# Nanobody mutations at the interface with subtilisin inhibitor-like protein 7

The target is subtilisin inhibitor-like protein 7 from Streptomyces ambofaciens.

Target sequence: SLHAPSALVLTVGHGESAATAVPLRAVTLTCAPTASGTHPATVSACAELRGAGGDFDALAADAGVMCTREYAPVVVTVDGVWQGRRLSYERTFANECVKNAGSSSVFTF

Starting nanobody, numbered sequentially along the chain: QLQLVESGGGLVQAGGSMRLSCAASRNIDDILVGWHRQAPGKQRELVAKIFEGFTSYADSVKGRFTISRDNTKNTVYLQMNSLKVEDTAVYYCAAIDIGSEEVYWGQGTQVTVSS

Predicted starting complex, target first:
């Protein structure tokens, strides 16, 4: 059978929202037919997204890692196509440690 | 290195149209390009971004502005229609090289919308 396309571009920036963030980095993540792209953990990120049914809010954020309480917010945006449907998503973290400390590989870039 | 040069700004009456250009010094195939603007006394804000066929717009400009690119000219455009006085700002283009930590900014071009 044919695979619906799943190809995303993800960005991270300094700021409280995608609207005002100062951009830092961008990566690509393709999950169909195979995991690829410039994301550092394509295979695990794609598996996590498939397990969550493409629901970025369902991705776990707590891995038990202690981070500083410094407020230096970063925002992740996701744009592209997931299983044939256009999507756009943003999520803000209190600091980069919190962004990277989650159990999800998707936001760790 | 990537250099970005904005052009096309100026004075326009409310309700008018204007097209901004962001010319890159090299190929933009693997580059995410965004237009940002900063009005006096306000934070710089993202207006629109484009990567390959994917575009995204701020709510304040949806339906009025269109971002596009011409890879043969290494140029990204912002077509601005139905301009309002609140669109008055310095407009900057920014580029992120995919897979790197390098971000490049242009010098900005002034857009002034008069009533």
């Amino acid at each position: 059978s044919l695979h619906a396309p799943s190809a995303l571009v993800l960005t991270v920036g300094h700021g409280e929202s995608a609207a005002t963030a100062v951009p830092l980095r961008a990566v690509t993540l393709t999950c169909a037919p195979t995991a690829s792209g410039t994301h550092p953990a394509t295979v695990s990120a794609c598996a996590e997204l498939r397990g969550a049914g493409g629901d970025f809010d369902a991705l776990a954020a707590d891995a038990g890692v202690m981070c500083t309480r410094e407020y230096a917010p970063v925002v992740v945006t996701v744009d592209g196509v997931w299983q044939g449907r256009r999507l756009s998503y943003e999520r803000t973290f209190a600091n980069e440690c919190v962004k990277n400390a989650g159990s999800s590989s998707v936001f760790t870039f | 290195q990537l250099q970005l040069v904005e052009s096309g700004g100026g004075l326009v009456q409310a309700g008018g149209s204007m097209r901004l250009s962001c010319a890159a010094s090299r190929n933009i195939d693997d580059i995410l390009v965004g237009w940002h603007r900063q009005a006096p006394g306000k934070q710089r804000e993202l207006v629109a971004k484009i990567f390959e066929g994917f575009t995204s717009y701020a709510d304040s400009v949806k339906g009025r502005f269109t971002i596009s690119r011409d890879n043969t000219k290494n140029t990204v455009y912002l077509q601005m229609n139905s301009l309002k006085v609140e669109d008055t700002a310095v407009y900057y283009c920014a580029a992120i090289d995919i897979g790197s930590e390098e971000v490049y900014w242009g010098q900005g071009t002034q857009v002034t919308v008069s009533s």

All structures and binding effects described here are computed predictions, and none has been measured.

## F54I and I98M

Combining F54I in CDR2 with I98M in CDR3 gives higher predicted affinity than the starting design. F54 lies against the target's G80 and V81, whereas the smaller isoleucine meets V9, D79 and G80. M98 keeps the contacts with target strand residues A26, V27 and T28 but gives up T38. Elsewhere, binder S56 gains a hydrogen bond to target D79, and binder L46 loses its packing against target A19.

The new side chains may fit the exposed strands better, although their contributions cannot be separated. This mutant becomes the reference, the running best on which new mutants are built and against which they are judged.

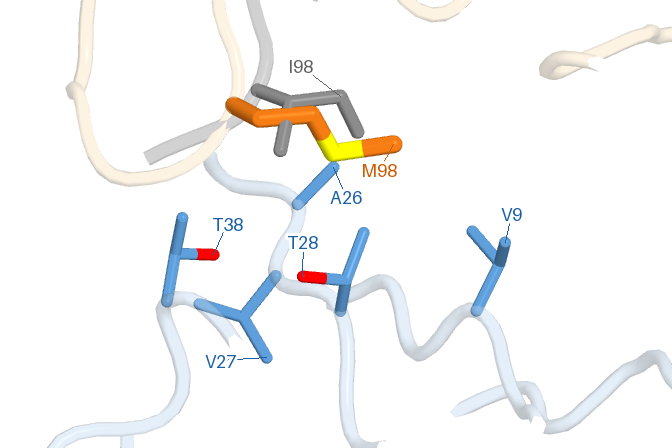
I98M beside target V9, A26, V27, T28 and T38, with the old side chain gray, the new one orange and target residues blue. Dashes in these pictures mark polar contacts in a single prediction; the text goes by what most predictions agree on, which may be fewer bonds.

## D97R and E101G

Predicted binding is slightly stronger with D97R and E101G in CDR3. Position 97 only grazes target A26 with either side chain. Glycine at 101 gives up the packing and salt bridge that glutamate makes with target R25, which suggests that this charge pair is dispensable. Exposed salt bridges often contribute little, because water already solvates both partners well. Both mutations enter the reference.

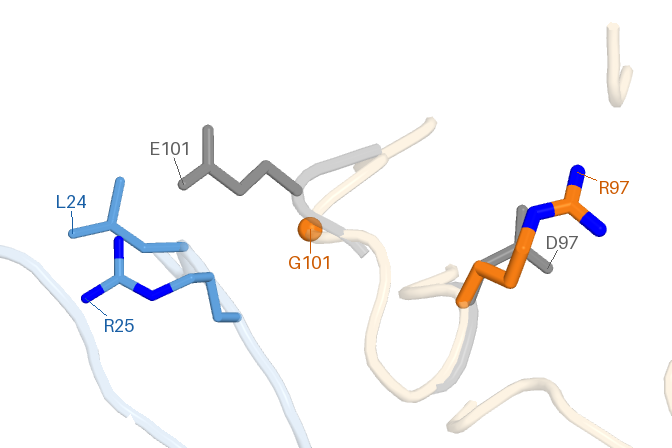
E101G and D97R, shown with target L24 and R25.

## G99F and G101M

Replacing two CDR3 glycines through G99F and G101M makes predicted affinity far lower. F99 retains the backbone hydrogen bond to target A26 and adds contacts with V27 and P40, while M101 rests against R25. However, binder I96 loses target A26, and binder M98 loses a contact with target V9 that is present in the reference. The loop may need glycine's conformational freedom at 99, but the paired change leaves this uncertain. Neither mutation is kept.

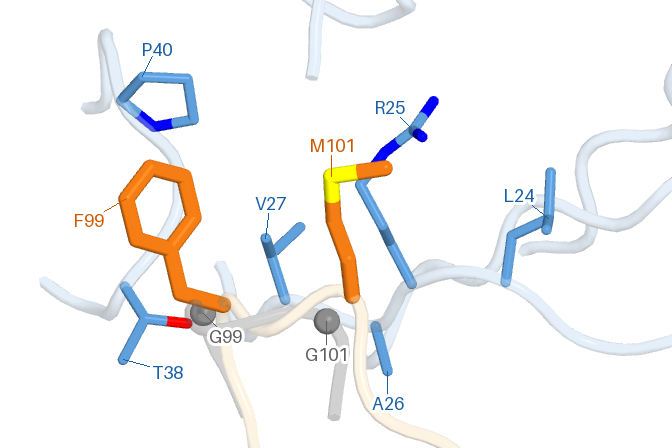
G99F and G101M with target L24 to V27, T38 and P40.

## S56A and M98I

The mutant carrying S56A and M98I has weaker predicted binding. In CDR2, A56 sits against target D79, though it has no hydroxyl to offer the carboxylate. I98 reaches target T38 but loses V9 and V27. Reduced coverage of these hydrophobic residues might matter in this setting, although neither mutation is isolated. The reference stands.

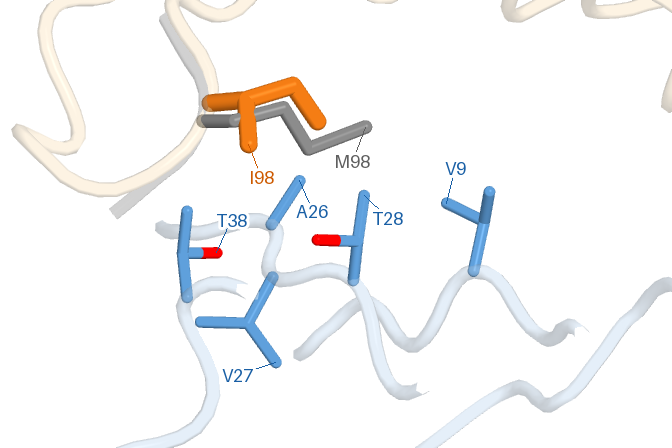
M98I among target V9, A26, V27, T28 and T38.

## I54S and T55Q

Predicted affinity is lower when CDR2 carries I54S and T55Q. Isoleucine covers target V9, D79 and G80, whereas the short, polar serine scarcely reaches V9 and G80. Position 55 remains at the edge of contact with target R86. Lost nonpolar packing at 54 is the likelier cause, although binder I96 also shifts from target P23 to L24 and binder M98 leaves target V9. The mutant is set aside.

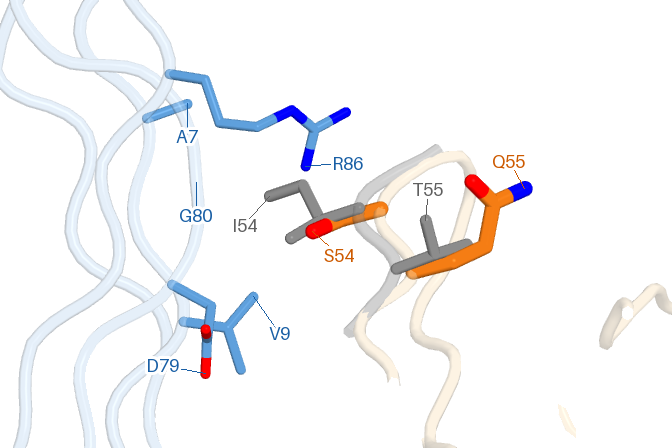
I54S and T55Q with target A7, V9, D79, G80 and R86.

## I96L and M98I

Together, I96L and M98I weaken predicted binding. L96 keeps target R25 and A26 but exchanges P23 for L24, and I98 trades target V9 and V27 for T38. Both CDR3 positions remain hydrophobic, so the difference may lie in how their shapes fit the strand. A new hydrogen bond between binder T55 and target R86 apparently does not compensate, and the reference is unchanged.

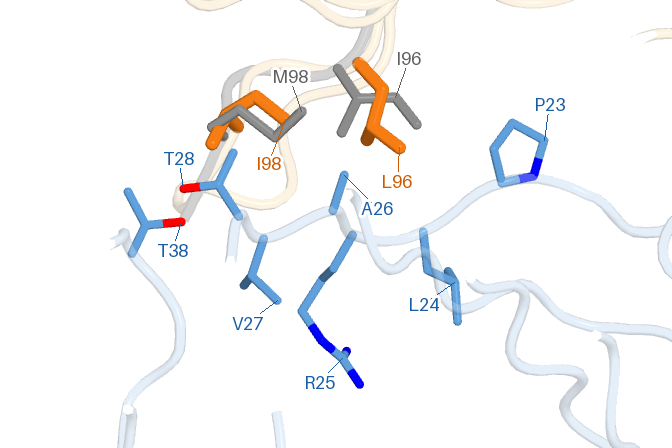
M98I and I96L along target P23 to T28, with T38.

## M98I and G101E

With M98I and G101E, predicted affinity is about the same. I98 again exchanges target V9 for T38, but here it holds on to V27. E101 restores the salt bridge with target R25. The two effects could each be small or could cancel, and neither mutation is carried forward.

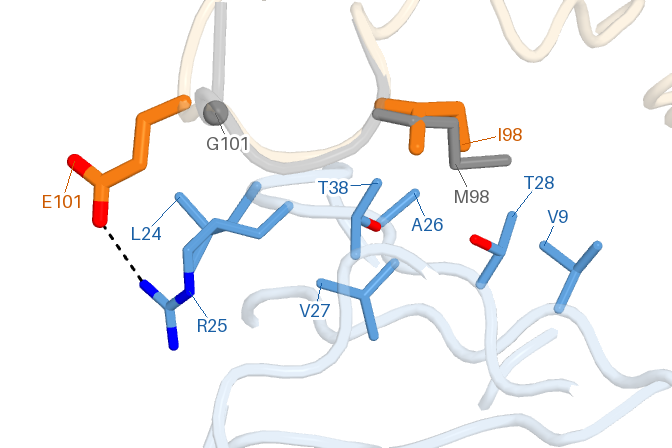
M98I and G101E with target V9, L24 to T28 and T38.

## G53V and S100Y

G53V in CDR2 and S100Y in CDR3 yield slightly higher predicted affinity. Neither position makes a persistent contact with the target before or after mutation, and binder M98 loses its contact with target V9. The contacts therefore do not explain the gain. Both mutations join the reference.

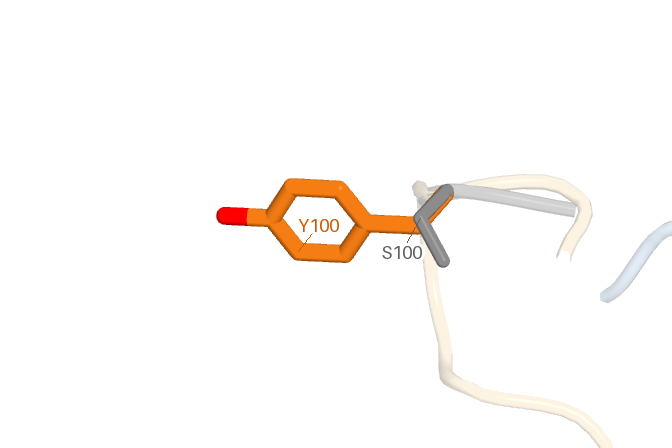
S100Y, with no target residue near enough to be drawn.

## M98T and G101W

Predicted binding is essentially unchanged by M98T and G101W. The smaller T98 keeps target A26 and T28 and swaps V27 for T38. Tryptophan spreads over target V12, L24, R25 and F109, and the backbone of binder G99 gains a hydrogen bond to R25. Meanwhile, binder I54 and I96 lose target V9 and P23, respectively, so the added surface may be offset by poorer packing elsewhere. The reference is retained.

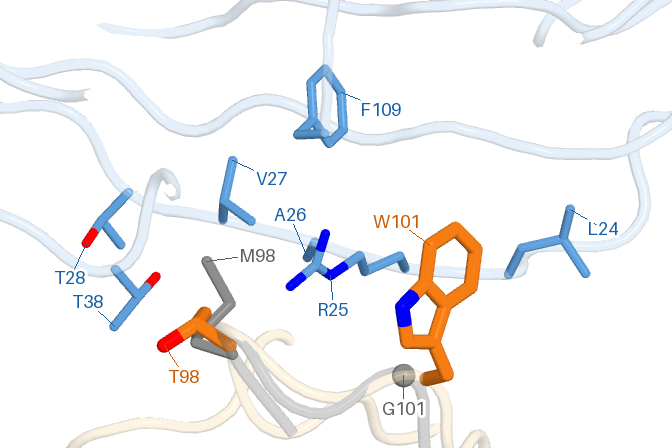
M98T and G101W with target L24 to T28, T38 and F109.

## I96L and G101E

Pairing I96L with G101E leaves predicted affinity about level. Leucine meets the same target residues as isoleucine, namely P23, R25 and A26. E101 lies against target L24 and R25 and forms the salt bridge with R25, once more without an evident net benefit. Neither mutation is adopted.

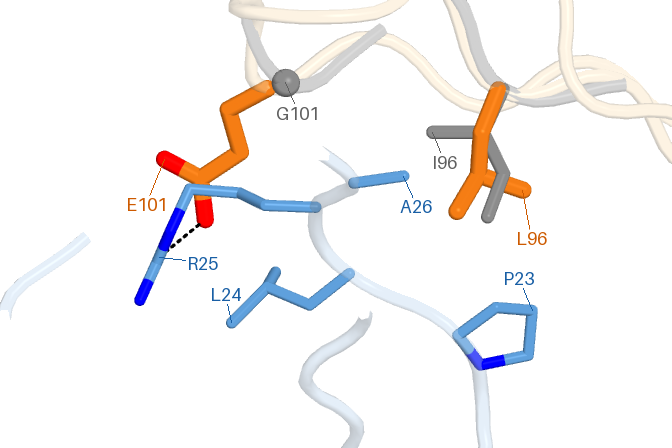
I96L and G101E beside target P23, L24, R25 and A26.

## I96L and M98I in the V53/Y100 background

On the present reference, I96L and M98I make predicted binding slightly weaker. This time both positions keep all their target partners, and I98 adds T38. Binder L32 and L46 also gain contacts with target V9 and A19, respectively. These contacts do not account for the decline, but its direction matches the earlier result for this pair. The reference keeps I96 and M98.

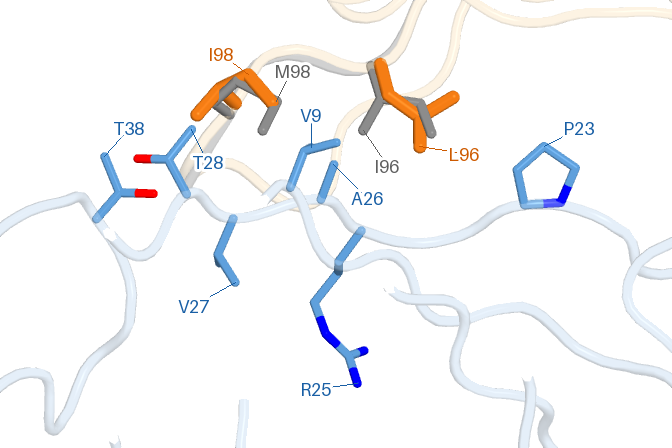
M98I and I96L with target V9, P23, R25 to T28 and T38.

## S56A and M98I in the V53/Y100 background

S56A and M98I now produce no appreciable change in predicted affinity. As before, A56 settles against target D79, and I98 gains target T38 at the expense of V27. The earlier penalty may be absent because M98 in this reference has no contact with target V9 to lose. The pair is not carried forward.

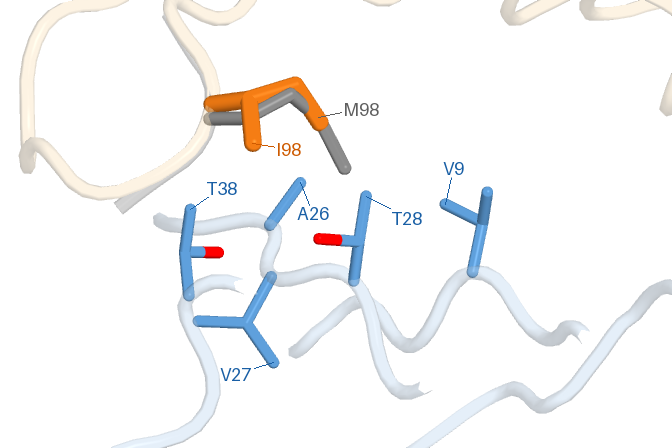
M98I shown against target V9, A26, V27, T28 and T38.

## M98Y and V103M

Predicted binding is far weaker with M98Y and V103M. In the reference, M98 covers target A26 to T28, and V103 sits against target P23 and L24. The mutant cannot be placed reliably on the target, so its contacts are unknown. Larger side chains may crowd CDR3 away from the strand, but either mutation could be responsible. Both are rejected.

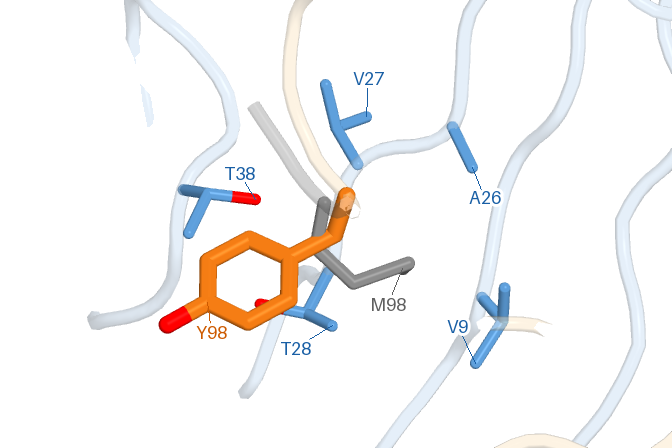
M98Y with target V9, A26, V27, T28 and T38.

## M98I and G101R

The combination of M98I and G101R has much the same predicted affinity as the reference. I98 preserves the contacts with target A26 to T28 and adds T38, while binder I54 loses target V9. R101 lies against target R25, bringing two positive charges together. That either charge is tolerated at 101 suggests that electrostatics there matter little. The reference stays as it is.

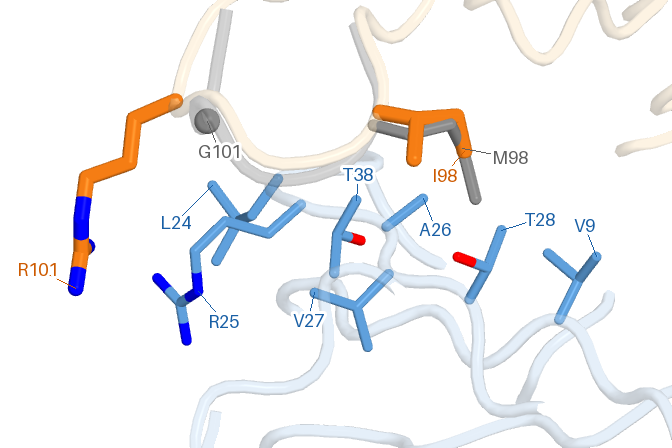
M98I and G101R near target V9, L24 to T28 and T38.

## K49T and M98K

K49T with M98K lowers predicted affinity sharply. In the reference, K49 of CDR2 forms a hydrogen bond with target T77 and a salt bridge with D79, while M98 lies over target A26 to T28. The mutant's binding geometry is too uncertain to assign contacts. Threonine cannot supply the salt bridge, and lysine at 98 would bring charge onto an uncharged patch, so either could plausibly cause the loss. Neither is kept.

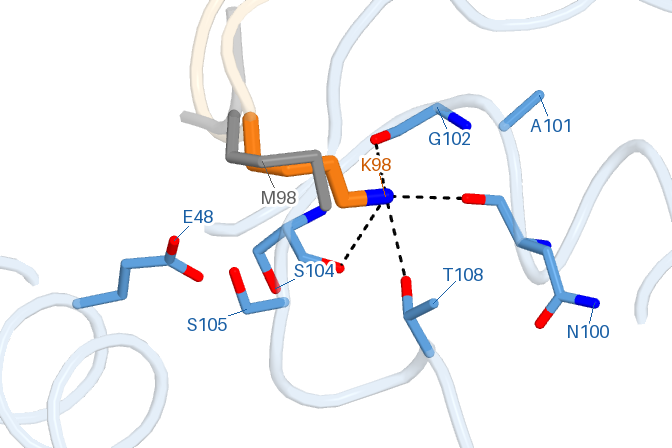
M98K, with the old binder superimposed on the new pose, beside target E48, N100, A101, G102, S104, S105 and T108.

## S56A and I96L

Predicted binding holds steady with S56A and I96L. A56 only brushes target D79 and R86, much as serine brushes D79, and L96 preserves the contacts with target P23, R25 and A26. Binder L32 gains target A26 as binder I54 loses target V9. These conservative mutations appear tolerated together, but they do not displace the reference.

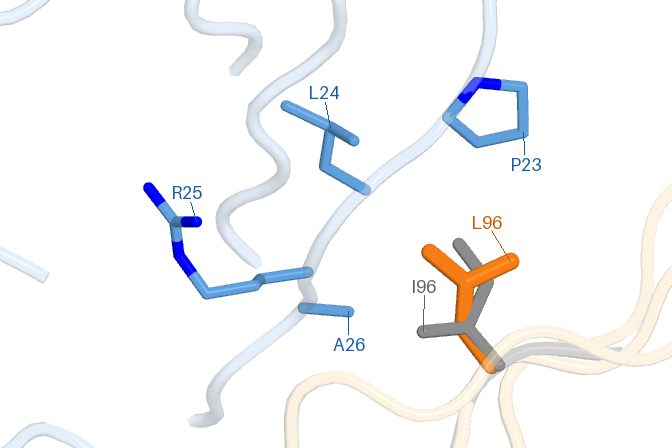
I96L beside target P23, L24, R25 and A26.

## G101W and V103M

Introducing G101W and V103M results in lower predicted affinity. W101 rests on target L24 and R25, but M103 keeps only P23 of valine's partners, losing L24. The binder's I54, I96 and W105 also lose target V9, A26 and P23, respectively. Since G101W appears earlier in a neutral pair, V103M is the likelier cause, perhaps because its longer side chain disturbs the surrounding packing. The mutant is discarded.

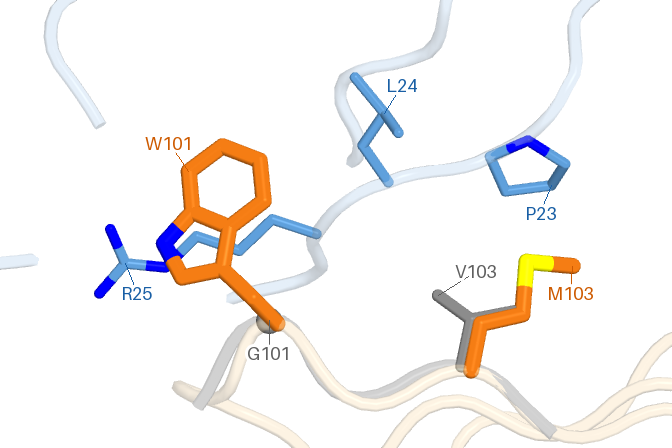
G101W and V103M with target P23, L24 and R25.

## K49Y and V103Y

With K49Y and V103Y, predicted binding is much weaker. Y49 contacts target D79 and hydrogen-bonds to it, but lacks lysine's salt bridge and its hydrogen bond to T77. Y103 touches target P23 without L24, and binder I96 and W105 both lose P23. The missing charge and crowding around the proline may both contribute, and the reference is retained.

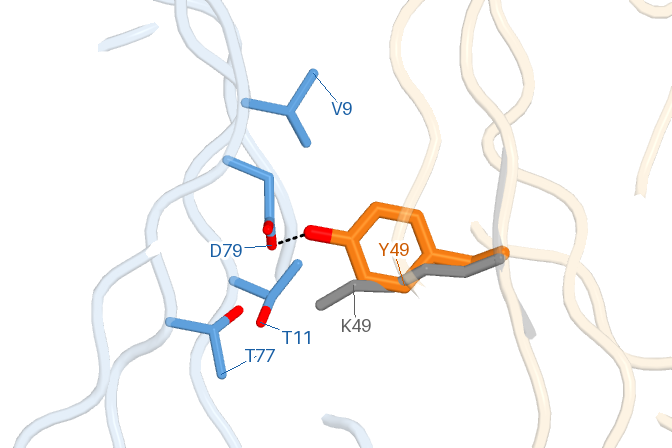
K49Y among target V9, T11, T77 and D79.

## The design carrying G53V, F54I, D97R, I98M, S100Y and E101G

The best design overall carries these six mutations. Its predicted affinity is far higher than that of the starting nanobody, and its interface is modelled with confidence.

Final sequence: QLQLVESGGGLVQAGGSMRLSCAASRNIDDILVGWHRQAPGKQRELVAKIFEVITSYADSVKGRFTISRDNTKNTVYLQMNSLKVEDTAVYYCAAIRMGYGEVYWGQGTQVTVSS

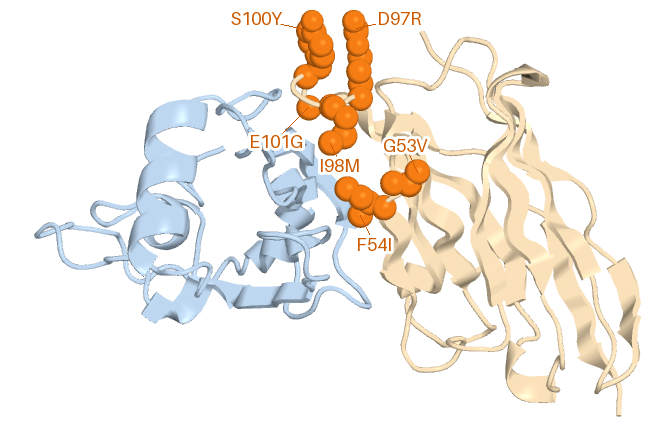
The whole final complex, with the target pale blue, the binder pale orange and side chains that differ from the start as orange spheres.

The predictions favor a binder whose CDR3 lays moderately sized hydrophobic side chains along target P23 to T28. Binder I96 covers P23, R25 and A26 of this strand, M98 covers A26 to T28, V103 covers P23 and L24, and G99 pairs its backbone with that of A26. Leucine at 96 and isoleucine or threonine at 98 are tolerated in some combinations, but I96L with M98I is disfavored. The framework extends the interface, with W105 on target P23, Q43 on target T20 and a backbone hydrogen bond from L46 to target A19.

In CDR2, the predictions favor lysine at 49, where it can reach target T77 and D79. They also favor nonpolar packing nearby, supplied by I54 on target V9, D79 and G80, alongside the unvaried F51 on target V9 and T28. Binder position 101 appears permissive: glycine suffices, and neither a salt bridge nor a large aromatic surface shows a clear advantage.

The changes to avoid are those found in the mutants with the weakest predicted binding: loss of K49, lysine or tyrosine at 98, phenylalanine at 99, and larger side chains at 103. Serine at 54 accompanies a more moderate loss. Each occurs together with a second mutation, so these preferences remain inferences about the individual positions.